# Swapping side chains in a minibinder against a BrnT family toxin

The target, a BrnT family toxin: MSHLTFDWDPRKDASNRKKHDVSFNEAKTAFTDEFGRLIADPDHSTDEDRFILLGTSIHSRLLVVCHCVRDGETIRIISARKADKQERKTYEGYRYA

The starting binder, 91 residues long: MKKKPQIFSYRQQLRALLKLMAILKKKGVSKKEIREAARQFLHFFAESRKKGLGIEEILDKFIDLYDQAKSKGFSDKAMAELFNHFIKKLR

Backbone model:
């Protein structure tokens, strides 16, 4: 935890909490899941590369965390939500293979 | 007998990916092709670690297969099939 640096837009954090019931403070804890899976965002067209973390938060919720990596390896959280059934099956297949 | 999956932190996964992207950039691979290779690498990484491969083994083997596929003119789909074939042969 103390070895990863995070930032985000507070307005996006607020809207994400309203829309998905997930704060970015919770979302950052999913990055400590040793079984978390890093996935490239296949439909992204911007200059910055975006990734998805499929990982379990400190509150034991499996989250899908969209983020990018900034200079100096800072993780910028863009959005976060609970995983659906298919994403959970993907995580369980990966973790319990 | 199946090997246990390797456990890698987010930082380890990220650093492996960034190393791949830097290697491909030095080879003159376009930004668009590097993005696709990164997508394929992360899938290959996830499947290979389930088979017990370490980070350096995964990176080295991906680059080897990527170079082979490019030299033969494989499409992205054919390249993905090559990666999947390799993964299936692992114990």
């Amino acid at each position: 935890m103390s070895h990863l640096t995070f930032d985000w837009d507070p307005r996006k954090d607020a809207s994400n909490r309203k829309k998905h019931d997930v704060s970015f403070n919770e979302a950052k804890t999913a990055f400590t899941d040793e079984f978390g899976r890093l996935i490239a965002d296949p439909d992204h067209s911007t200059d910055e590369d975006r990734f998805i973390l499929l990982g379990t938060s400190i509150h034991s919720r499996l989250l899908v965390v969209c983020h990018c990596v900034r200079d100096g390896e800072t993780i910028r959280i863009i959005s976060a939500r609970k995983a659906d059934k298919q994403e959970r099956k993907t995580y369980e297949g990966y973790r319990y293979a | 007998m199946k090997k246990k999956p390797q456990i890698f932190s987010y930082r380890q996964q990220l650093r492996a990916l960034l190393k791949l992207m830097a290697i491909l950039k030095k080879k003159g691979v376009s930004k668009k092709e590097i993005r696709e290779a990164a997508r394929q690498f992360l899938h290959f990484f996830a499947e290979s670690r389930k088979k017990g491969l370490g980070i350096e083994e995964i990176l080295d083997k991906f680059i080897d297969l990527y170079d082979q596929a490019k030299s033969k003119g494989f499409s992205d789909k054919a390249m993905a099939e090559l990666f999947n074939h390799f993964i299936k042969k692992l114990r």

The target's site centred on the strand from R37 to A40, with hydrophobic F31, F51, V69 and I75 nearby. It also included the acidic loop residues E34, D43, D49 and E73, and helical Y94.

All structures and binding effects described here were computed, and none was measured at the bench. Each mutant carried swaps in the binder and was compared with the parent sequence, the best design up to that point.

## 1. R11E+Q13I+L42M

Binder R11 hydrogen-bonded to the target's H3 backbone and paired with E73, Q13 bonded to the G36 and L38 backbone, and L42 lay against L38, I39, A40 and F51. The mutant was predicted to diminish binding greatly. No reliable bound arrangement emerged, possibly because polar anchors had been removed.

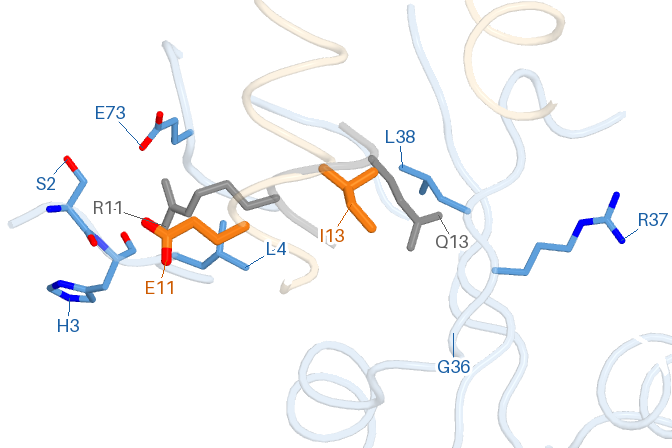
R11E+Q13I near target H3, G36, L38 and E73, with old side chains gray, new ones orange and target residues blue. In every panel, a dashed line is a polar contact in that particular model; the text counts only contacts that most of the models share.

## 2. P5M+R39M

Binder P5 grazed target A97, and R39 rested on A40. A predicted loss followed. M5 reached target F35 and Y94, and M39 touched A40 and P42, so the contacts did not explain the decline.

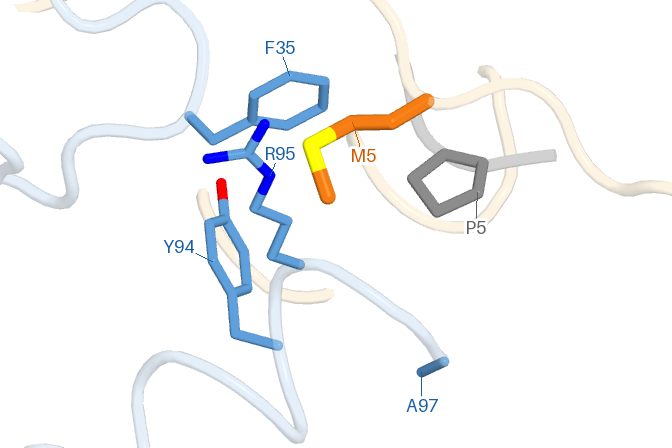
P5M beside target F35, Y94 and A97.

## 3. L17E+R49L

Binder L17 touched target F51, while R49 hydrogen-bonded to Y94 and the E34 backbone. The pair was predicted to diminish binding. E17 only skimmed F51, and L49 found no lasting partner. A carboxylate probably suited the aromatic surface poorly, and leucine could not replace arginine's hydrogen bonds.

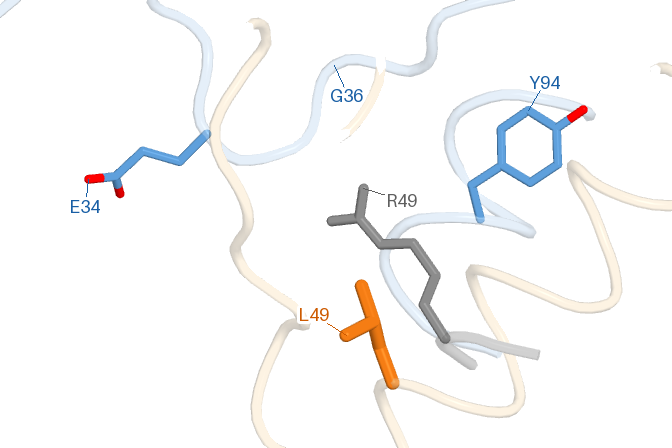
R49L with target E34, G36 and Y94.

## 4. K31E+Q40A

Binder K31 brushed target D47, and Q40 had no persistent contact. Predicted binding was essentially unchanged, and the parent sequence was kept. Neither new residue engaged the target, suggesting that both positions were peripheral in this pose.

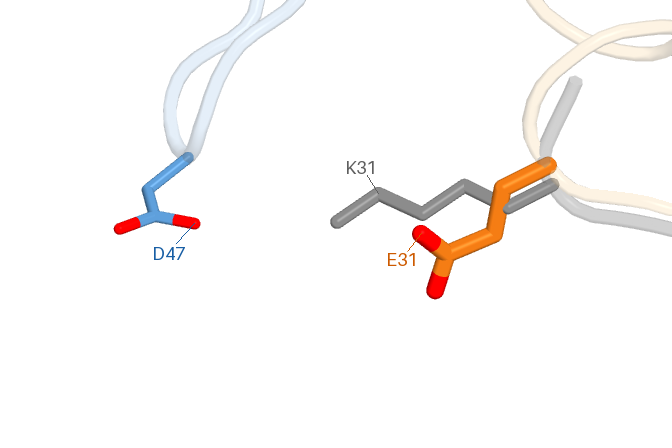
K31E near target D47.

## 5. Q13N+R35K+R49Q

Binder Q13 held the target's G36 and L38 backbone, R35 engaged T46 and D49, and R49 bonded to E34 and Y94. The result was a predicted loss. N13 touched L38 without the hydrogen bonds, K35 bonded to target S45 instead, and Q49 disengaged. The shorter side chains plausibly fell short of the original partners.

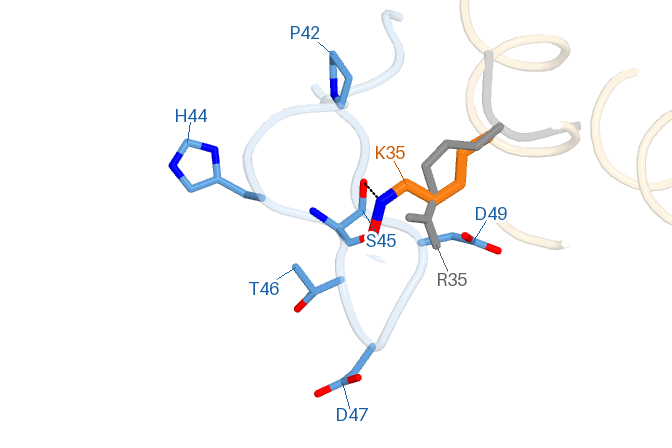
R35K among target S45, T46 and D49.

## 6. P5V+R35A

Binder P5 lightly touched target A97, while R35 bonded to the T46 backbone and formed a salt bridge with D49. These swaps were predicted to diminish binding. Neither replacement kept a contact. Losing arginine's grip on the acidic loop seemed the likelier cause, though it was not tested alone.

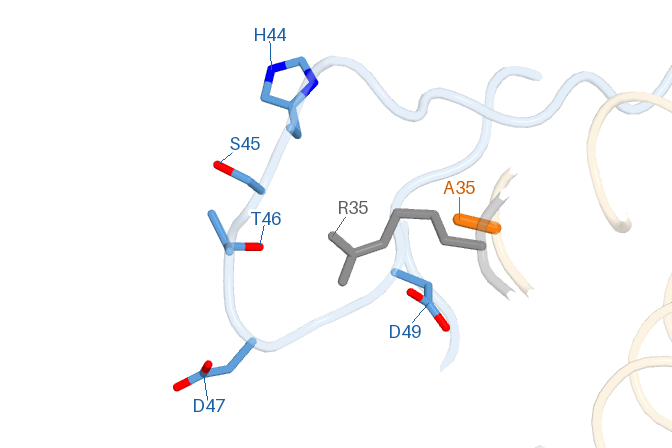
R35A with target T46, D47 and D49.

## 7. R11S+Q13D+R49Y

Binder R11, Q13 and R49 all hydrogen-bonded to the target's backbone, and R11 also paired with E73. The predicted loss was large. The complex could not be modelled with confidence, perhaps because anchors in both contacting helices changed together.

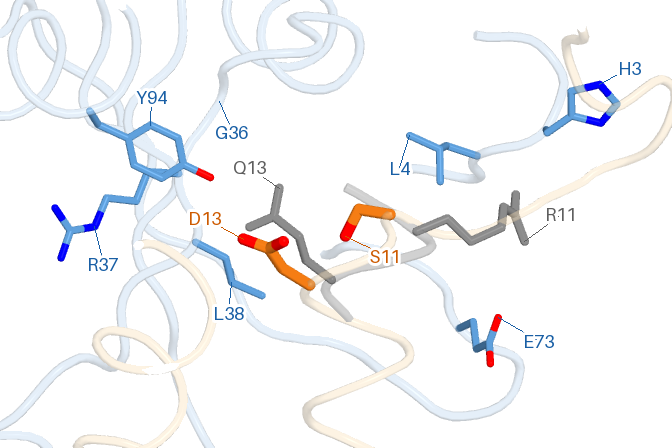
R11S+Q13D laid onto the parent's pose, near target H3, G36, L38 and E73.

## 8. R11W+L42K

Binder R11 engaged target H3 and E73, and L42 covered L38 through A40 and F51. The mutant brought a predicted loss. In a shifted pose, W11 nestled against target L4, F6, F31 and I75, while K42 hardly reached I39 and A40. The new packing apparently did not make up for the lost interactions.

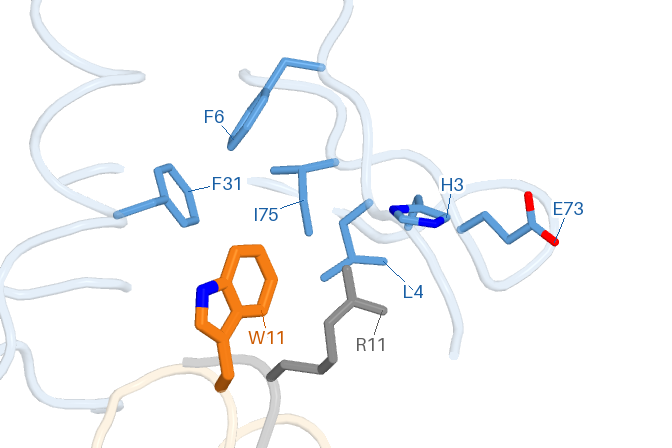
R11W among target L4, F6, F31, E73 and I75.

## 9. I7H+Y10S+Q13T

Binder I7 lay on target E34 and F35, and Q13 held G36 and L38. Binder Y10 sat among target L4, F31, L38 and I75, hydrogen-bonding to H67. The swaps were predicted to diminish binding sharply, leaving no dependable pose. Serine probably left tyrosine's pocket unfilled, although the other swaps may have contributed.

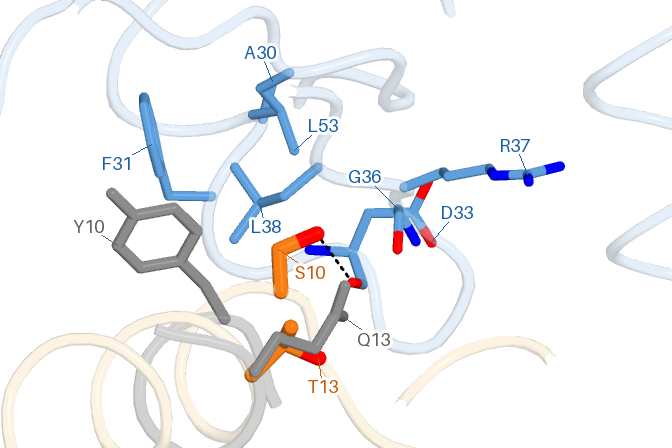
Y10S+Q13T near target F31, G36 and L38.

## 10. Y10F+L42F+A46E

Binder Y10 bonded to target H67, L42 covered the central strand and F51, and A46 touched R37. A loss was predicted. F42 retained leucine's partners and E46 formed a salt bridge with R37, but F10 left H67 and lay against target F31, G36, L38 and L53. The missing hydroxyl may have mattered, as may the polar links lost by binder R11 and R35.

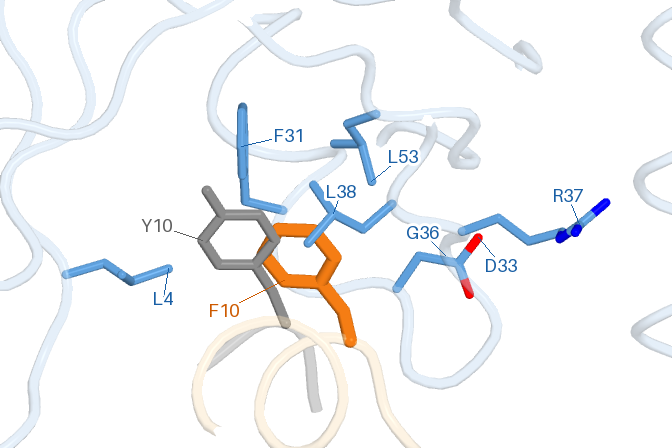
Y10F with target F31, G36, L38 and L53.

## 11. I7T+A38D

Binder I7 rested on target E34 and F35, while A38 had no regular partner. The pair was predicted to boost binding, and this mutant became the parent sequence. T7 kept the same neighbours, and D38 met target A40. The pose shifted, bringing binder L14 onto target L38 and F51, and L17 onto L38. This packing plausibly outweighed binder R35's release of T46 and D49.

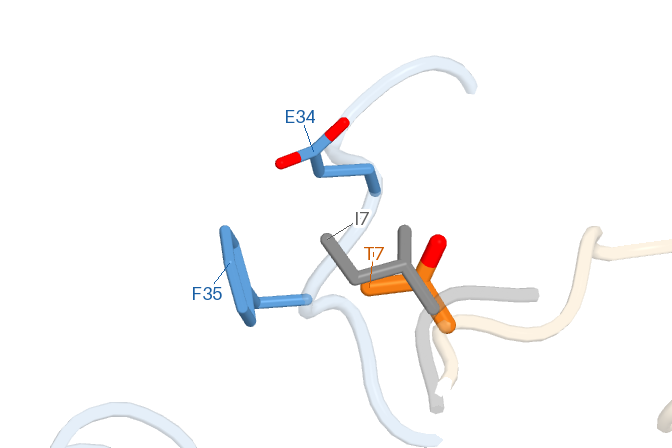
I7T beside target E34 and F35.

## 12. K27Q+F45L+H85N

Binder F45 now leaned on target Y94, whereas K27 and H85 made no sustained contact. A predicted gain followed, and all three swaps entered the parent sequence. None of the new residues engaged the target, but binder D38 gained a hydrogen bond to the A40 backbone, L17 reached A40, and K31 reached P42. The benefit was probably indirect, through how the helices settled.

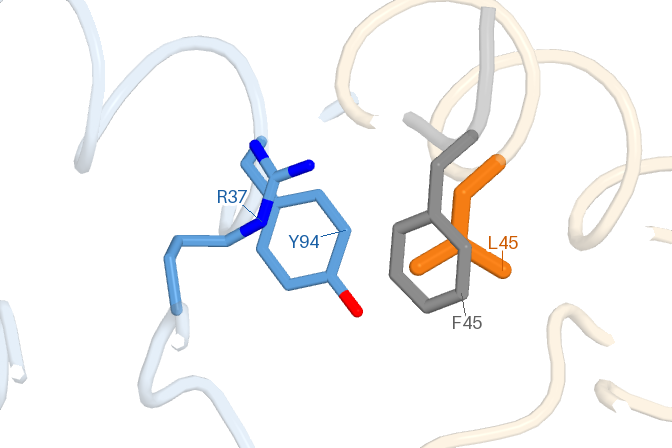
F45L near target R37 and Y94.

## 13. Q13Y+R49I

Binder Q13 bonded to the target's backbone at G36 and L38, and R49 now did so at Y94. The mutant gave a large predicted loss and no trustworthy pose. Tyrosine probably could not reproduce glutamine's bonding geometry, and isoleucine's side chain offered no hydrogen-bond donor.

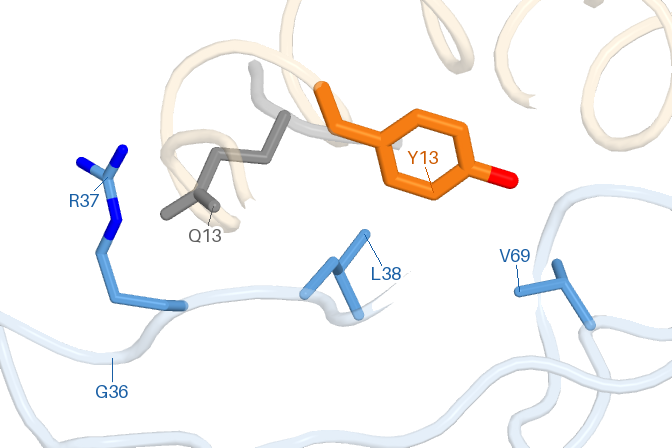
Q13Y with target G36, R37, L38 and V69.

## 14. R11S+L17K+K31Y

Binder R11 contacted target H3 and L4, L17 lay on L38, A40 and F51, and K31 touched P42. The combination was predicted to diminish binding greatly. S11 retained only glancing contact, Y31 disengaged, and binder D38 lost its hydrogen bond. K17 remained against L38 and F51, where its charge was probably costly to bury.

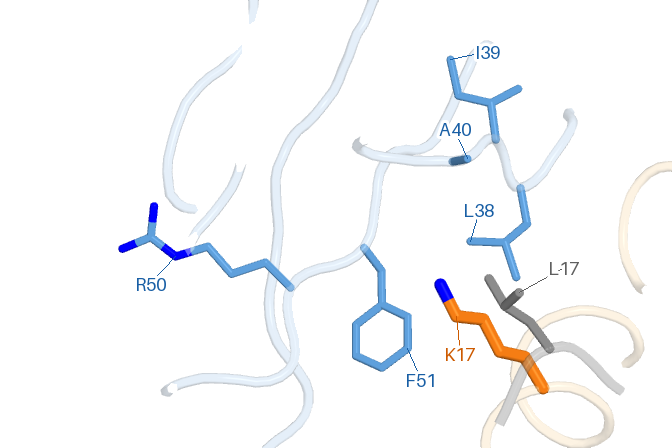
L17K among target L38, A40 and F51.

## 15. Y10F+Q13W+K25R

Binder Y10 bonded to target H67, Q13 held G36 and L38, and K25 paired with D49. The predicted loss was severe, with no credible docked arrangement. Tryptophan's bulk in place of glutamine was a likely cause, since the earlier mutant containing Y10F had still docked.

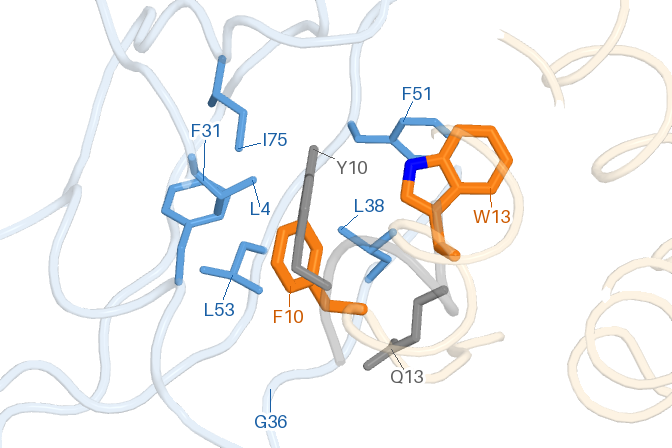
Y10F+Q13W near target F31, G36, L38 and F51.

## 16. T7I+H43F+L45F

Binder T7 touched target E34 and F35, while H43 and L45 lacked stable contacts. The swaps, two of them reversions, were predicted to diminish binding markedly. I7 touched only E34, F45 returned to target Y94, and binder M21 left D49 and F51. The smaller residues at 7 and 45 may have helped seat the binder, but H43F confounded that reading.

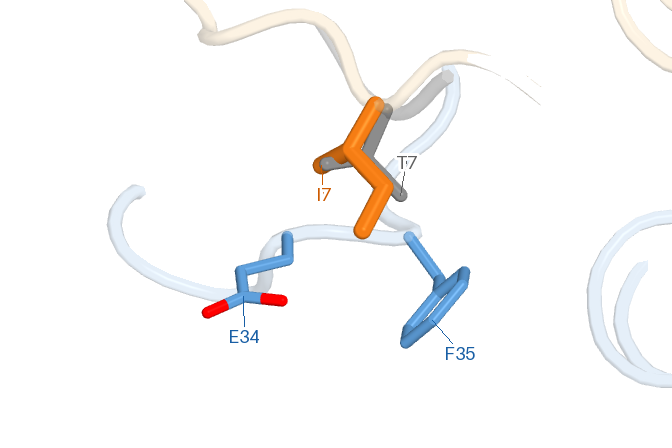
T7I beside target E34 and F35.

## 17. F8Y+D38Q+L42E

Binder F8 grazed target E34 and Y94, D38 bonded to A40, and L42 lay against R37 and I39. A large loss was predicted. Y8 and Q38 made only faint contact, and although E42 formed a salt bridge with R37, the pose shifted and binder Y10 left target L4 and I75. The new charge pair apparently could not offset that disruption.

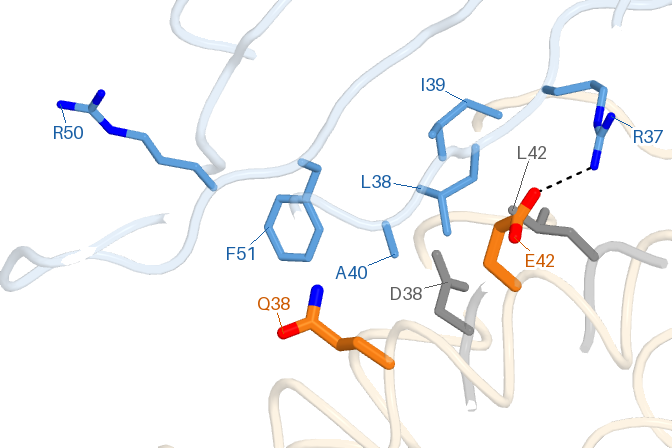
D38Q+L42E with target R37, I39, A40 and F51.

## What the target wanted

The best design was mutant 12, carrying I7T+K27Q+A38D+F45L+H85N, with a confidently modelled interface and a large predicted gain over the start.

Its sequence: MKKKPQTFSYRQQLRALLKLMAILKKQGVSKKEIREADRQFLHFLAESRKKGLGIEEILDKFIDLYDQAKSKGFSDKAMAELFNNFIKKLR

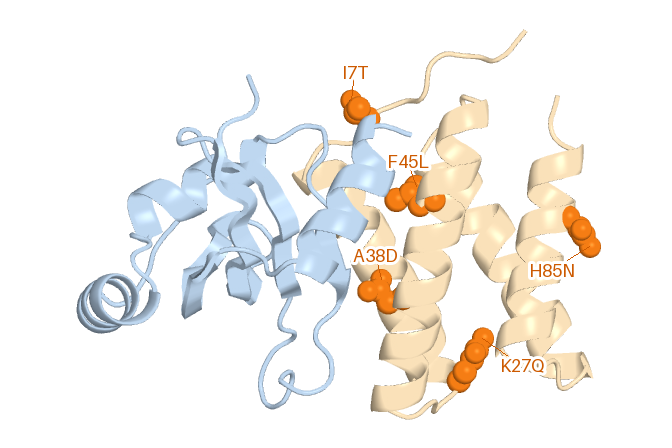
The final complex, with the target pale blue, the binder pale orange and side chains that differ from the start as orange spheres.

Because swaps always came in groups, the preferences of single positions remained inferences. On the binder's first helix, the predictions favored tyrosine at 10, filling a hydrophobic pocket while bonding to target H67, and glutamine at 13, reaching the G36 and L38 backbone. Arginine at 11 held the target's H3 backbone. Nonpolar binder residues L14, L17, L18 and M21 covered the patch around target F51, and K25 paired with D49.

On the second helix, the predictions favored aspartate at 38 against target A40, leucine at 42 over R37 and I39, and long, basic arginines at 35 and 49, reaching D43 and Y94. Threonine at binder position 7 and leucine at 45 also accompanied predicted gains.

The predictions argued against replacing binder Y10 or Q13, even conservatively, removing the arginines at 11, 35 or 49, and placing charge at 17 or 42. New contacts did not rescue mutants that gave up these residues.